An antibody Fv and its variants against a DUF2789 domain-containing protein

The starting design is an antibody Fv that sits on a largely helical surface of a DUF2789 domain-containing protein, mainly through its heavy chain. All structures and effects described here come from prediction, not measurement, and real binding may differ.

Target: MFEPQPTLELLFEQLGLDASEEAIDQFIKTHQLPADVALHQADFWTTGQRQFLESHWEKDDDWAIVVDELNQQLHVDSSPEV

Starting design: VH: EVQLVQSGAEVKKPGESLKISCKGSGYSLNKQRVGWVRQMPGKGLEWMGDILPYRSPITYSEKFKVQVTISADKSISTAYLQWSSLKASDTAMYYCARFRSIYLHGRGYVMAYWGQGTLVTVSS VL: DIVMTQTPLSLSVTPGQPASISCRSSQSLVNSHGDTLLHWYLQKPGQSPQLLIYKASKRRSGVPDRFSGSGSGTDFTLKISRVEAEDVGVYYCSQSRQSPKTFGQGTKVEIK

The predicted pose of the binder on its target:
Amino acid sequence: MFEPQPTLELLFEQLGLDASEEAIDQFIKTHQLPADVALHQADFWTTGQRQFLESHWEKDDDWAIVVDELNQQLHVDSSPEV
Amino acid sequence: EVQLVQSGAEVKKPGESLKISCKGSGYSLNKQRVGWVRQMPGKGLEWMGDILPYRSPITYSEKFKVQVTISADKSISTAYLQWSSLKASDTAMYYCARFRSIYLHGRGYVMAYWGQGTLVTVSS
Amino acid sequence: DIVMTQTPLSLSVTPGQPASISCRSSQSLVNSHGDTLLHWYLQKPGQSPQLLIYKASKRRSGVPDRFSGSGSGTDFTLKISRVEAEDVGVYYCSQSRQSPKTFGQGTKVEIK
């Protein structure tokens, strides 16, 4: 049995968040970050959620690609030009 | 391995429309920022704009904003660059590229993965 | 727009010898967090561009250590310590500090 590849849905499950497509979409819309605020530094994370996001990014493991997807999604409103 | 596959070369006449495509080889581009870069014959690289297909926000270079349309079809995980009326000056190689964040914030993206390019030739 | 100026525009190098390419930006490329948003790409003959160096000095995974980047603010340098045949192509510096993203004119590196 192969381990499943991380997905944005699986990331939300790991963070203890509602992982339905509708909930993910709503989370993204309502949690937009200023361009200079790092994903893991946002004030709406618990300490454990923050640690998960930062550590996997730093390890550059399979989760890092999905963390990057979330990072890009949460900076949409603040990065219209880049 | 991340690979981007673009549609094939095009030979067109001035005034014709054209839509070229970019998609990931064996993966979806829907949740990652995809950009378009022009390279005119014998010239350097020019960023044209980018899109995040999942939410469909589009950023254009002001130079290209009225000349092209950037779009995506999420159902087939494909990004597009299109012209409603081509000009001879649109003759160029066009690359798509997937951005990667340098840091976990909104300023610091690099075009880390590039498609093979689509040559567009517009001549009478 | 931030103008990126490369020098030289063309460079012929004997194999095994060093090469140095300069890039100057019309404005500082340092963001509010102290990061330098200057990147280097190589376009080998007949190929798509590929990322070599980001943040002025960080090599992309898989890029040989004979490539090094340096500089800050507005003046940047890409060095190749020993040029090999596979290093031929056009090198571009690029900035992502502000929109529109812009590139230098390119520096063509050839083997003598």

Numbering is sequential along each chain. Binder residues are marked heavy or light, and all others are the target's.

In CDR-H3, heavy Arg100 pairs with Asp60, heavy Ser101 hydrogen-bonds to Asp68 and Asn71, and heavy Leu104 nestles among Leu39, His40, Trp57 and Val67. CDR-H1 lies against Leu8, Glu69 and Gln72, and CDR-H2 against Gln73 and Val76. The light chain touches Asp36 and Val82. Each mutant is compared with the template, the best design so far.

With heavy Arg100 to Tyr, predicted binding goes down sharply. The arginine forms a salt bridge with Asp60, whereas the tyrosine mutant cannot be placed reliably on the target. Losing the charge pair is a plausible cause.

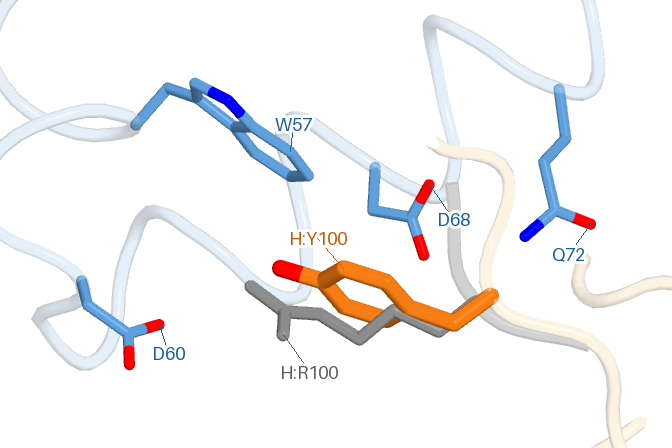
Heavy Arg100 to Tyr overlaid on the template's pose, with the old side chain gray, the new one orange, and target Trp57, Asp60 and Asp68 blue. These views use one predicted model apiece and draw its polar contacts as dashes; a bond that most other predictions lack is treated as absent in the text.

For heavy Arg55 to Lys, the model returns essentially unaltered binding. This CDR-H2 arginine only grazes the target, while lysine rests on Val76 and pairs with Asp77. The closer contact brings no evident benefit, so arginine stays.

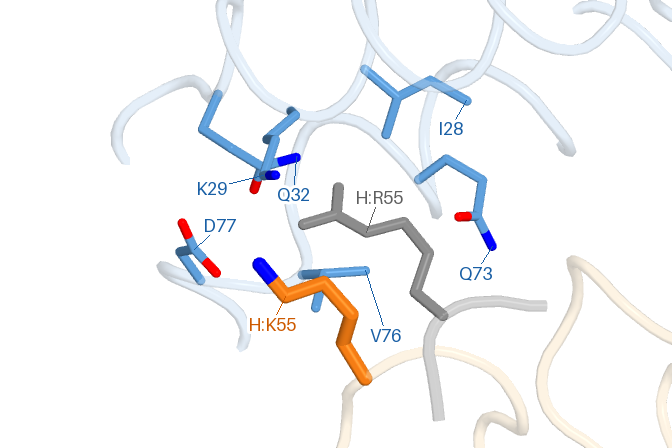
Heavy Arg55 to Lys, with target Gln73, Val76 and Asp77.

The prediction for heavy Pro57 to Lys is that binding is up, and this mutant becomes the template. The proline, in CDR-H2, brushes Val76, and lysine finds no lasting partner, although heavy Arg107 now meets Asp36. Local contacts do not explain the gain; a freer backbone or a positive charge near an acidic target may help.

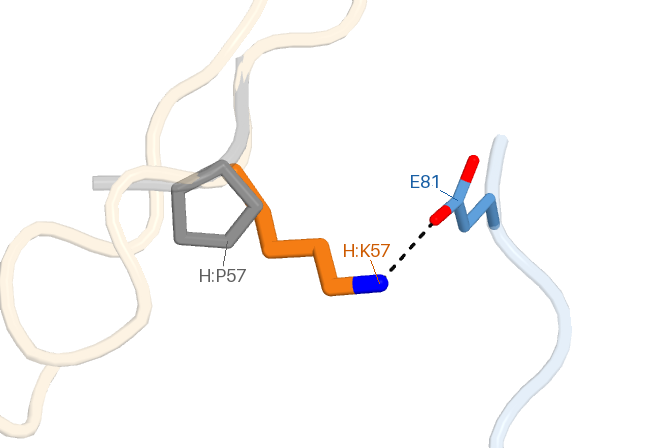
Heavy Pro57 to Lys near target Glu81, with the old binder overlaid on the new pose.

Through heavy Tyr103 to Phe, the modeled interaction is undermined. In this template the CDR-H3 tyrosine lies against His40 and hydrogen-bonds to it. Phenylalanine, lacking the hydroxyl, shows only a backbone hydrogen bond to Asn71, apparently a poor exchange.

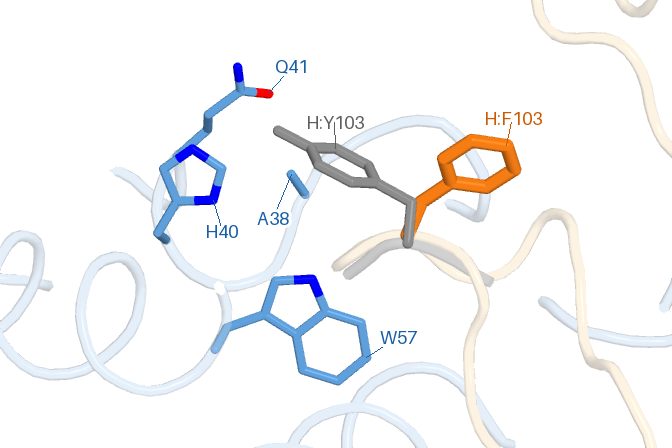
Heavy Tyr103 to Phe, with target Ala38, His40 and Trp57.

Modeling suggests that with light Ser99 to Asn, the binder roughly retains its affinity. Serine skims Val82 from CDR-L3, and asparagine skims Glu81 and Val82. Neither engages firmly, and the template stands.

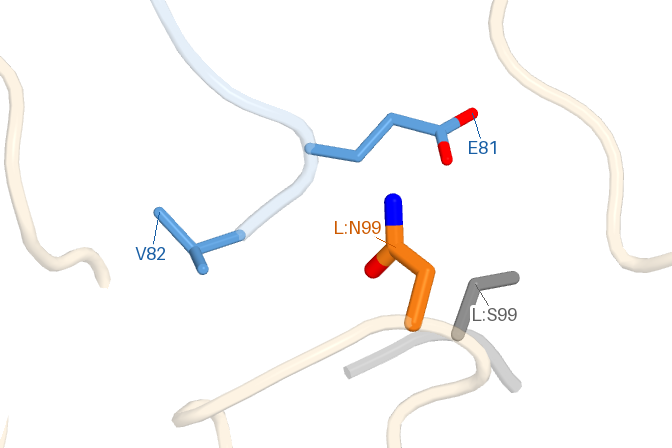
Light Ser99 to Asn, with target Glu81 and Val82.

Heavy Gln32 to Val makes predicted binding much stronger, and it is carried forward. This CDR-H1 position gives up a hydrogen bond to Glu69 but now packs against both Glu69 and Gln72. A compact nonpolar group probably fits the aliphatic stems of those polar residues better. The gain comes even though heavy Arg107 and light His33 let go of Asp36.

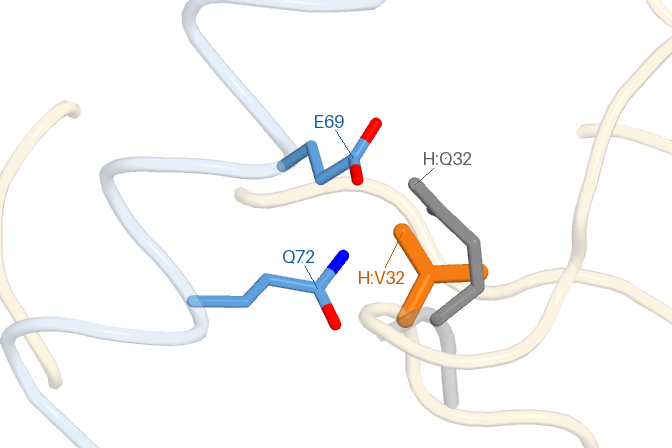
Heavy Gln32 to Val, with target Glu69 and Gln72.

With heavy Ser101 to Pro, computed binding drops steeply. Serine bonds to Asp68 through its backbone and to Asp68 and Asn71 through its hydroxyl, while the mutant has no trustworthy pose. Proline offers neither an amide hydrogen nor a hydroxyl, so it presumably breaks this network.

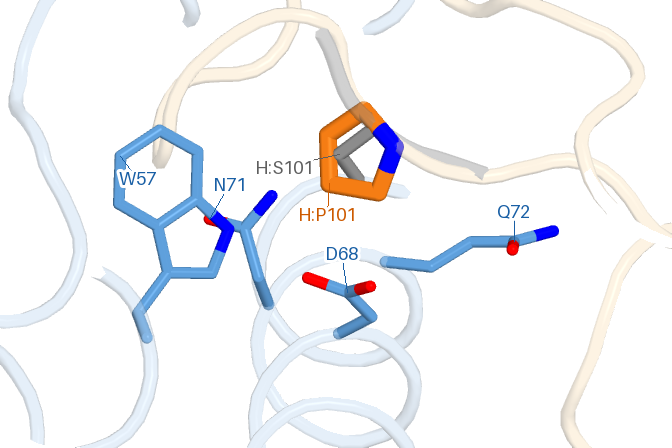
Heavy Ser101 to Pro, with target Asp68 and Asn71.

For heavy Tyr27 to Ala together with heavy Ser101 to Thr, the model returns severely impaired binding. Alanine, in CDR-H1, gives up most of the ring's packing against Ile65. Threonine keeps the serine's hydrogen bonds and touches Gln72, but heavy His105 loses its backbone bond to Asn71. The missing ring, the added methyl or both could be responsible.

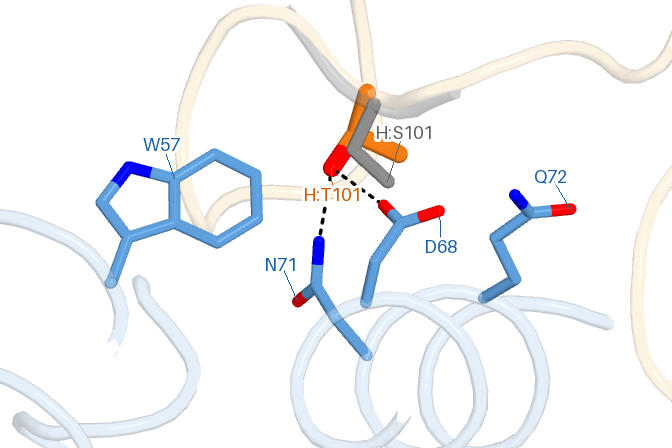
Heavy Ser101 to Thr, with target Asp68, Asn71 and Gln72.

The prediction for heavy Ser101 to Lys is that binding is far down. Lysine keeps the backbone bond to Asp68 and leans on Gln72, but the hydroxyl's bonds are gone. Heavy His105 also loses its bond to Asn71 and heavy Arg107 leaves Ala35, suggesting that a larger residue here unsettles the loop.

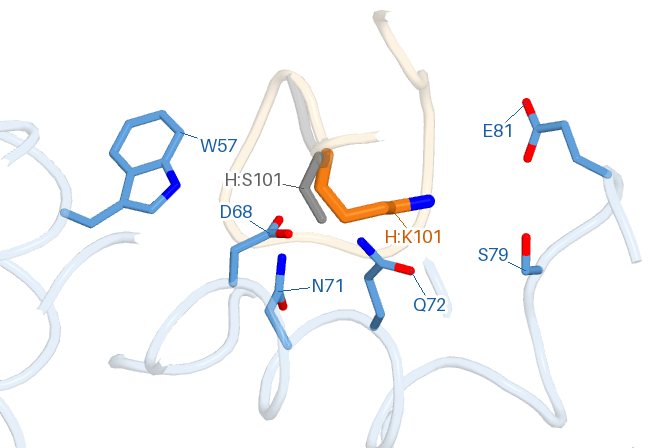
Heavy Ser101 to Lys, with target Asp68, Asn71 and Gln72.

Through heavy Arg55 to Leu and heavy Arg100 to His, the modeled interaction is badly undermined. In the current template, heavy Arg55 rests on Val76 and pairs with Asp77, while heavy Arg100 rests on Trp57 and pairs with Asp60. The mutant's placement is uncertain. Removing both charges likely matters, though their shares cannot be separated.

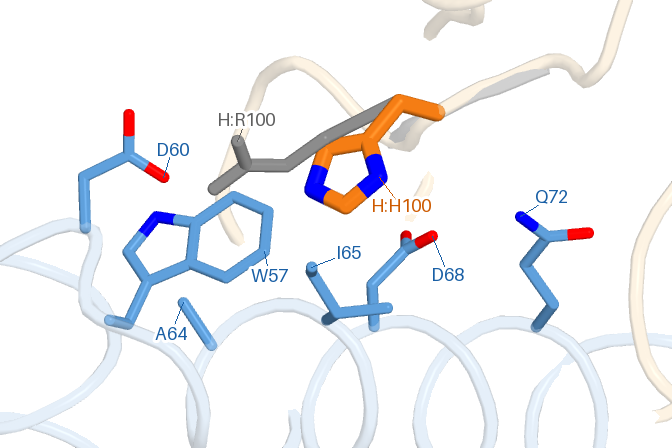
Heavy Arg100 to His overlaid on the template's pose, with target Trp57 and Asp60.

Modeling suggests that with heavy Tyr27 to Phe and heavy Tyr109 to Phe, the binder loses a great deal of affinity. The first ring loosens from Ile65. The second, in CDR-H3, stays on Gln72 but loses Val82 and its hydrogen bond to Ser79. A new backbone bond from heavy Ser28 to Glu69 does not compensate, so at least one hydroxyl seems important.

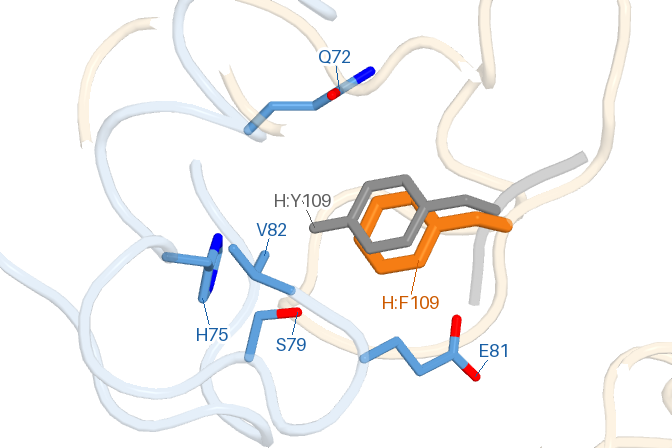
Heavy Tyr109 to Phe, with target Gln72, Ser79 and Val82.

Heavy His105 to Thr makes predicted binding stronger, and it joins the template. Both residues touch Ala38 from CDR-H3 and bond to Asn71 through the backbone, so the direct contacts offer no explanation. Heavy Arg107 shifts from Ala35 to Asp36 and heavy Arg33 reaches Val82, hinting that the loops settle differently around the smaller side chain.

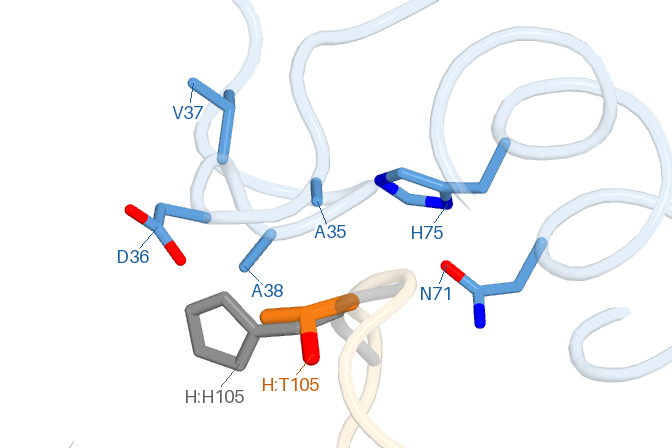
Heavy His105 to Thr, with target Ala35, Asp36, Ala38 and Asn71.

With heavy Arg33 to Lys, computed binding stays about level, and arginine is kept. The backbone bond from this CDR-H1 position to Gln72 survives, while the bond to the Ser79 backbone and the packing against Val82 disappear. Those side-chain contacts appear dispensable.

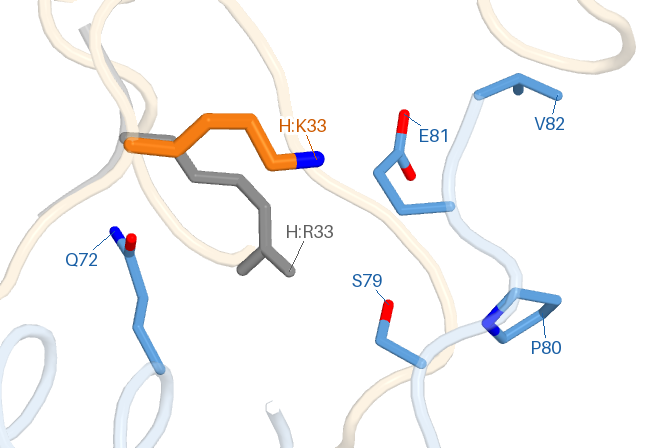
Heavy Arg33 to Lys, with target Gln72, Ser79 and Val82.

For heavy Arg98 to Gln together with light Lys101 to Ala, the model returns greatly impaired binding. The arginine, at the base of CDR-H3, pairs with Asp68 and bonds to the Ile65 backbone, and the CDR-L3 lysine touches Val82. Neither replacement holds a stable contact. Both remove positive charge facing an acidic target, and either could account for the drop.

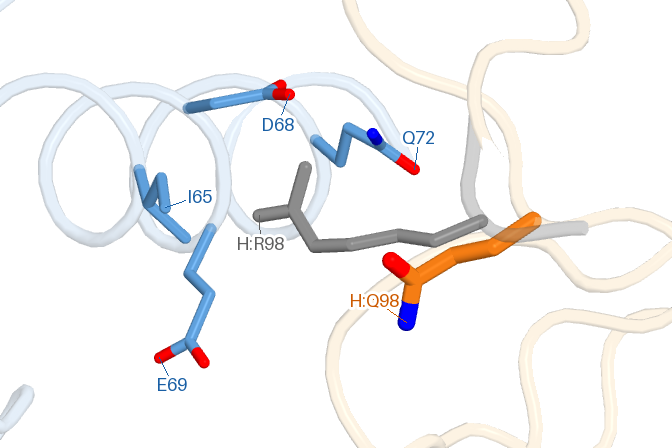
Heavy Arg98 to Gln, with target Ile65, Asp68 and Glu69.

The prediction for heavy Phe99 to Leu is that binding is roughly flat, so the template is unchanged. Leucine keeps this CDR-H3 position's backbone bond to Gln72 but no longer reaches Val82. Heavy Arg33 and light Lys101 also leave Val82, and heavy Arg98 loses its salt bridge to Asp68, all at little apparent cost.

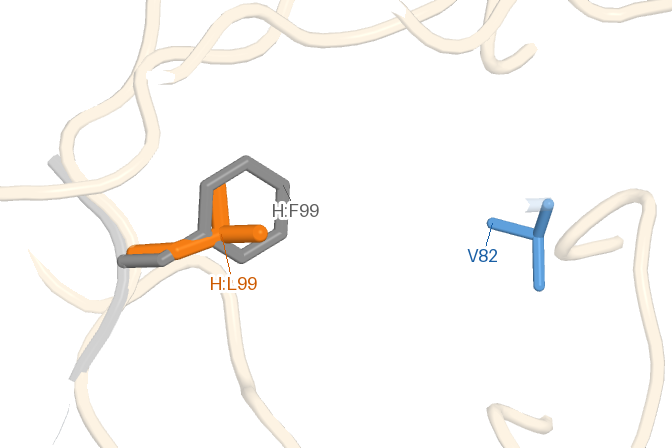
Heavy Phe99 to Leu, with target Val82.

Through heavy Lys31 to Phe and heavy Tyr103 to His, the modeled interaction is reinforced, and both substitutions are kept. Phenylalanine, in CDR-H1, retains the lysine's contacts with Leu8, Glu69 and Gln73 but not Ile28. Histidine only brushes Trp57 and Asn71, as does the tyrosine in this template. Meanwhile heavy Tyr27 gains Val66, and heavy Arg98 switches from Asp68 to Glu69. An aromatic ring may suit the greasy surface at Leu8, but neither substitution can be credited alone.

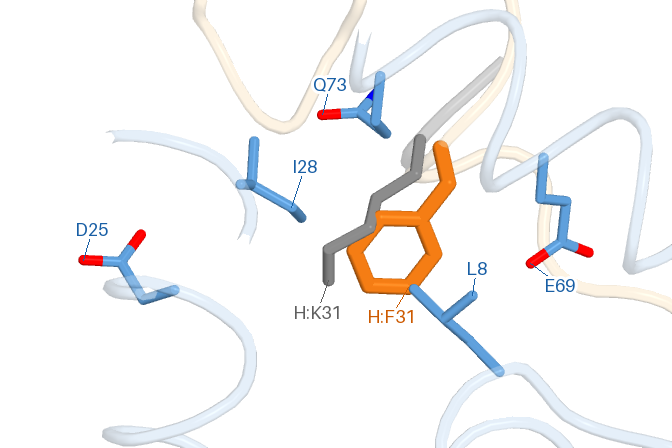
Heavy Lys31 to Phe, with target Leu8, Ile28, Glu69 and Gln73.

Modeling suggests that with heavy Ser101 to Pro and light His33 to Asn, the binder loses much of its affinity. Proline rests against Asp68 without the serine's hydrogen bonds, the CDR-L1 asparagine loses the histidine's contact with Asp36, and heavy Tyr27 comes away from Gln5, Ile65 and Val66. Given its earlier effect alone, proline is the likelier cause.

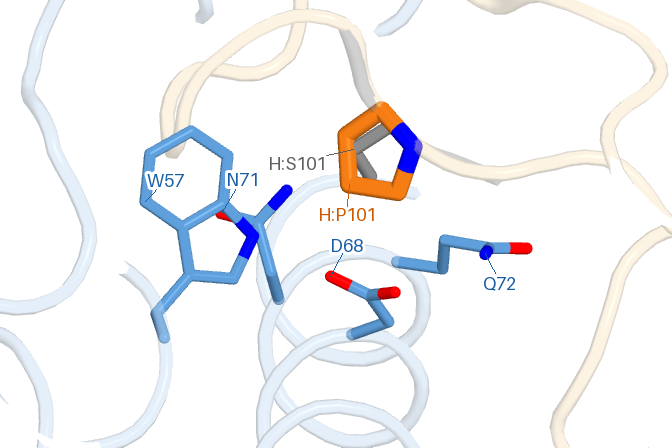
Heavy Ser101 to Pro, with target Trp57, Asp68 and Asn71.

The best design of the series carries heavy Lys31 to Phe, Gln32 to Val, Pro57 to Lys, Tyr103 to His and His105 to Thr, with the light chain unchanged. It is predicted to bind far better than the start, and its interface is modeled with confidence.

Final design: VH: EVQLVQSGAEVKKPGESLKISCKGSGYSLNFVRVGWVRQMPGKGLEWMGDILPYRSKITYSEKFKVQVTISADKSISTAYLQWSSLKASDTAMYYCARFRSIHLTGRGYVMAYWGQGTLVTVSS VL: DIVMTQTPLSLSVTPGQPASISCRSSQSLVNSHGDTLLHWYLQKPGQSPQLLIYKASKRRSGVPDRFSGSGSGTDFTLKISRVEAEDVGVYYCSQSRQSPKTFGQGTKVEIK

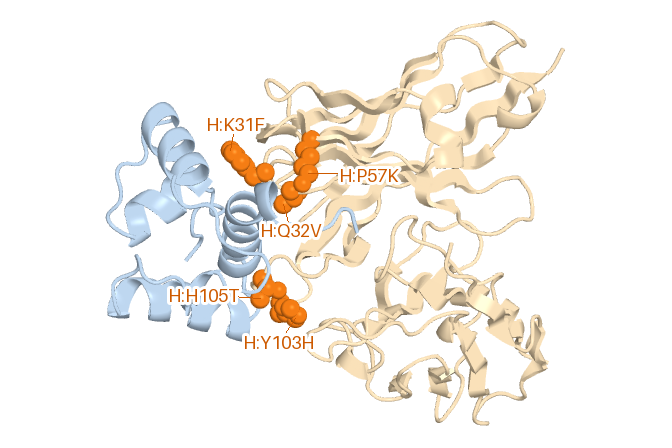
The final complex, with the target pale blue, the binder pale orange and the side chains that differ from the start as orange spheres.

Against this target, the predictions favor a heavy chain that follows the helix from Ile65 to Asp77, with heavy Leu104 tucked beside Leu39 and Trp57. The clearest preferences are serine at heavy 101 to bond with Asp68 and Asn71, arginine at heavy 100 facing Asp60, and a compact nonpolar valine at heavy 32 against Glu69 and Gln72. They also favor threonine at heavy 105 and lysine at heavy 57, which bonds to the Val76 backbone in the final model. Support for heavy Phe31, His103, Tyr27, Tyr109 and Arg98 comes only from paired substitutions.

Packing around Val82 appears to count for little. The changes to avoid are proline or anything larger than serine at heavy 101, loss of the charge at heavy 100, phenylalanine at heavy 103, and removing the hydroxyls of heavy Tyr27 and heavy Tyr109 together.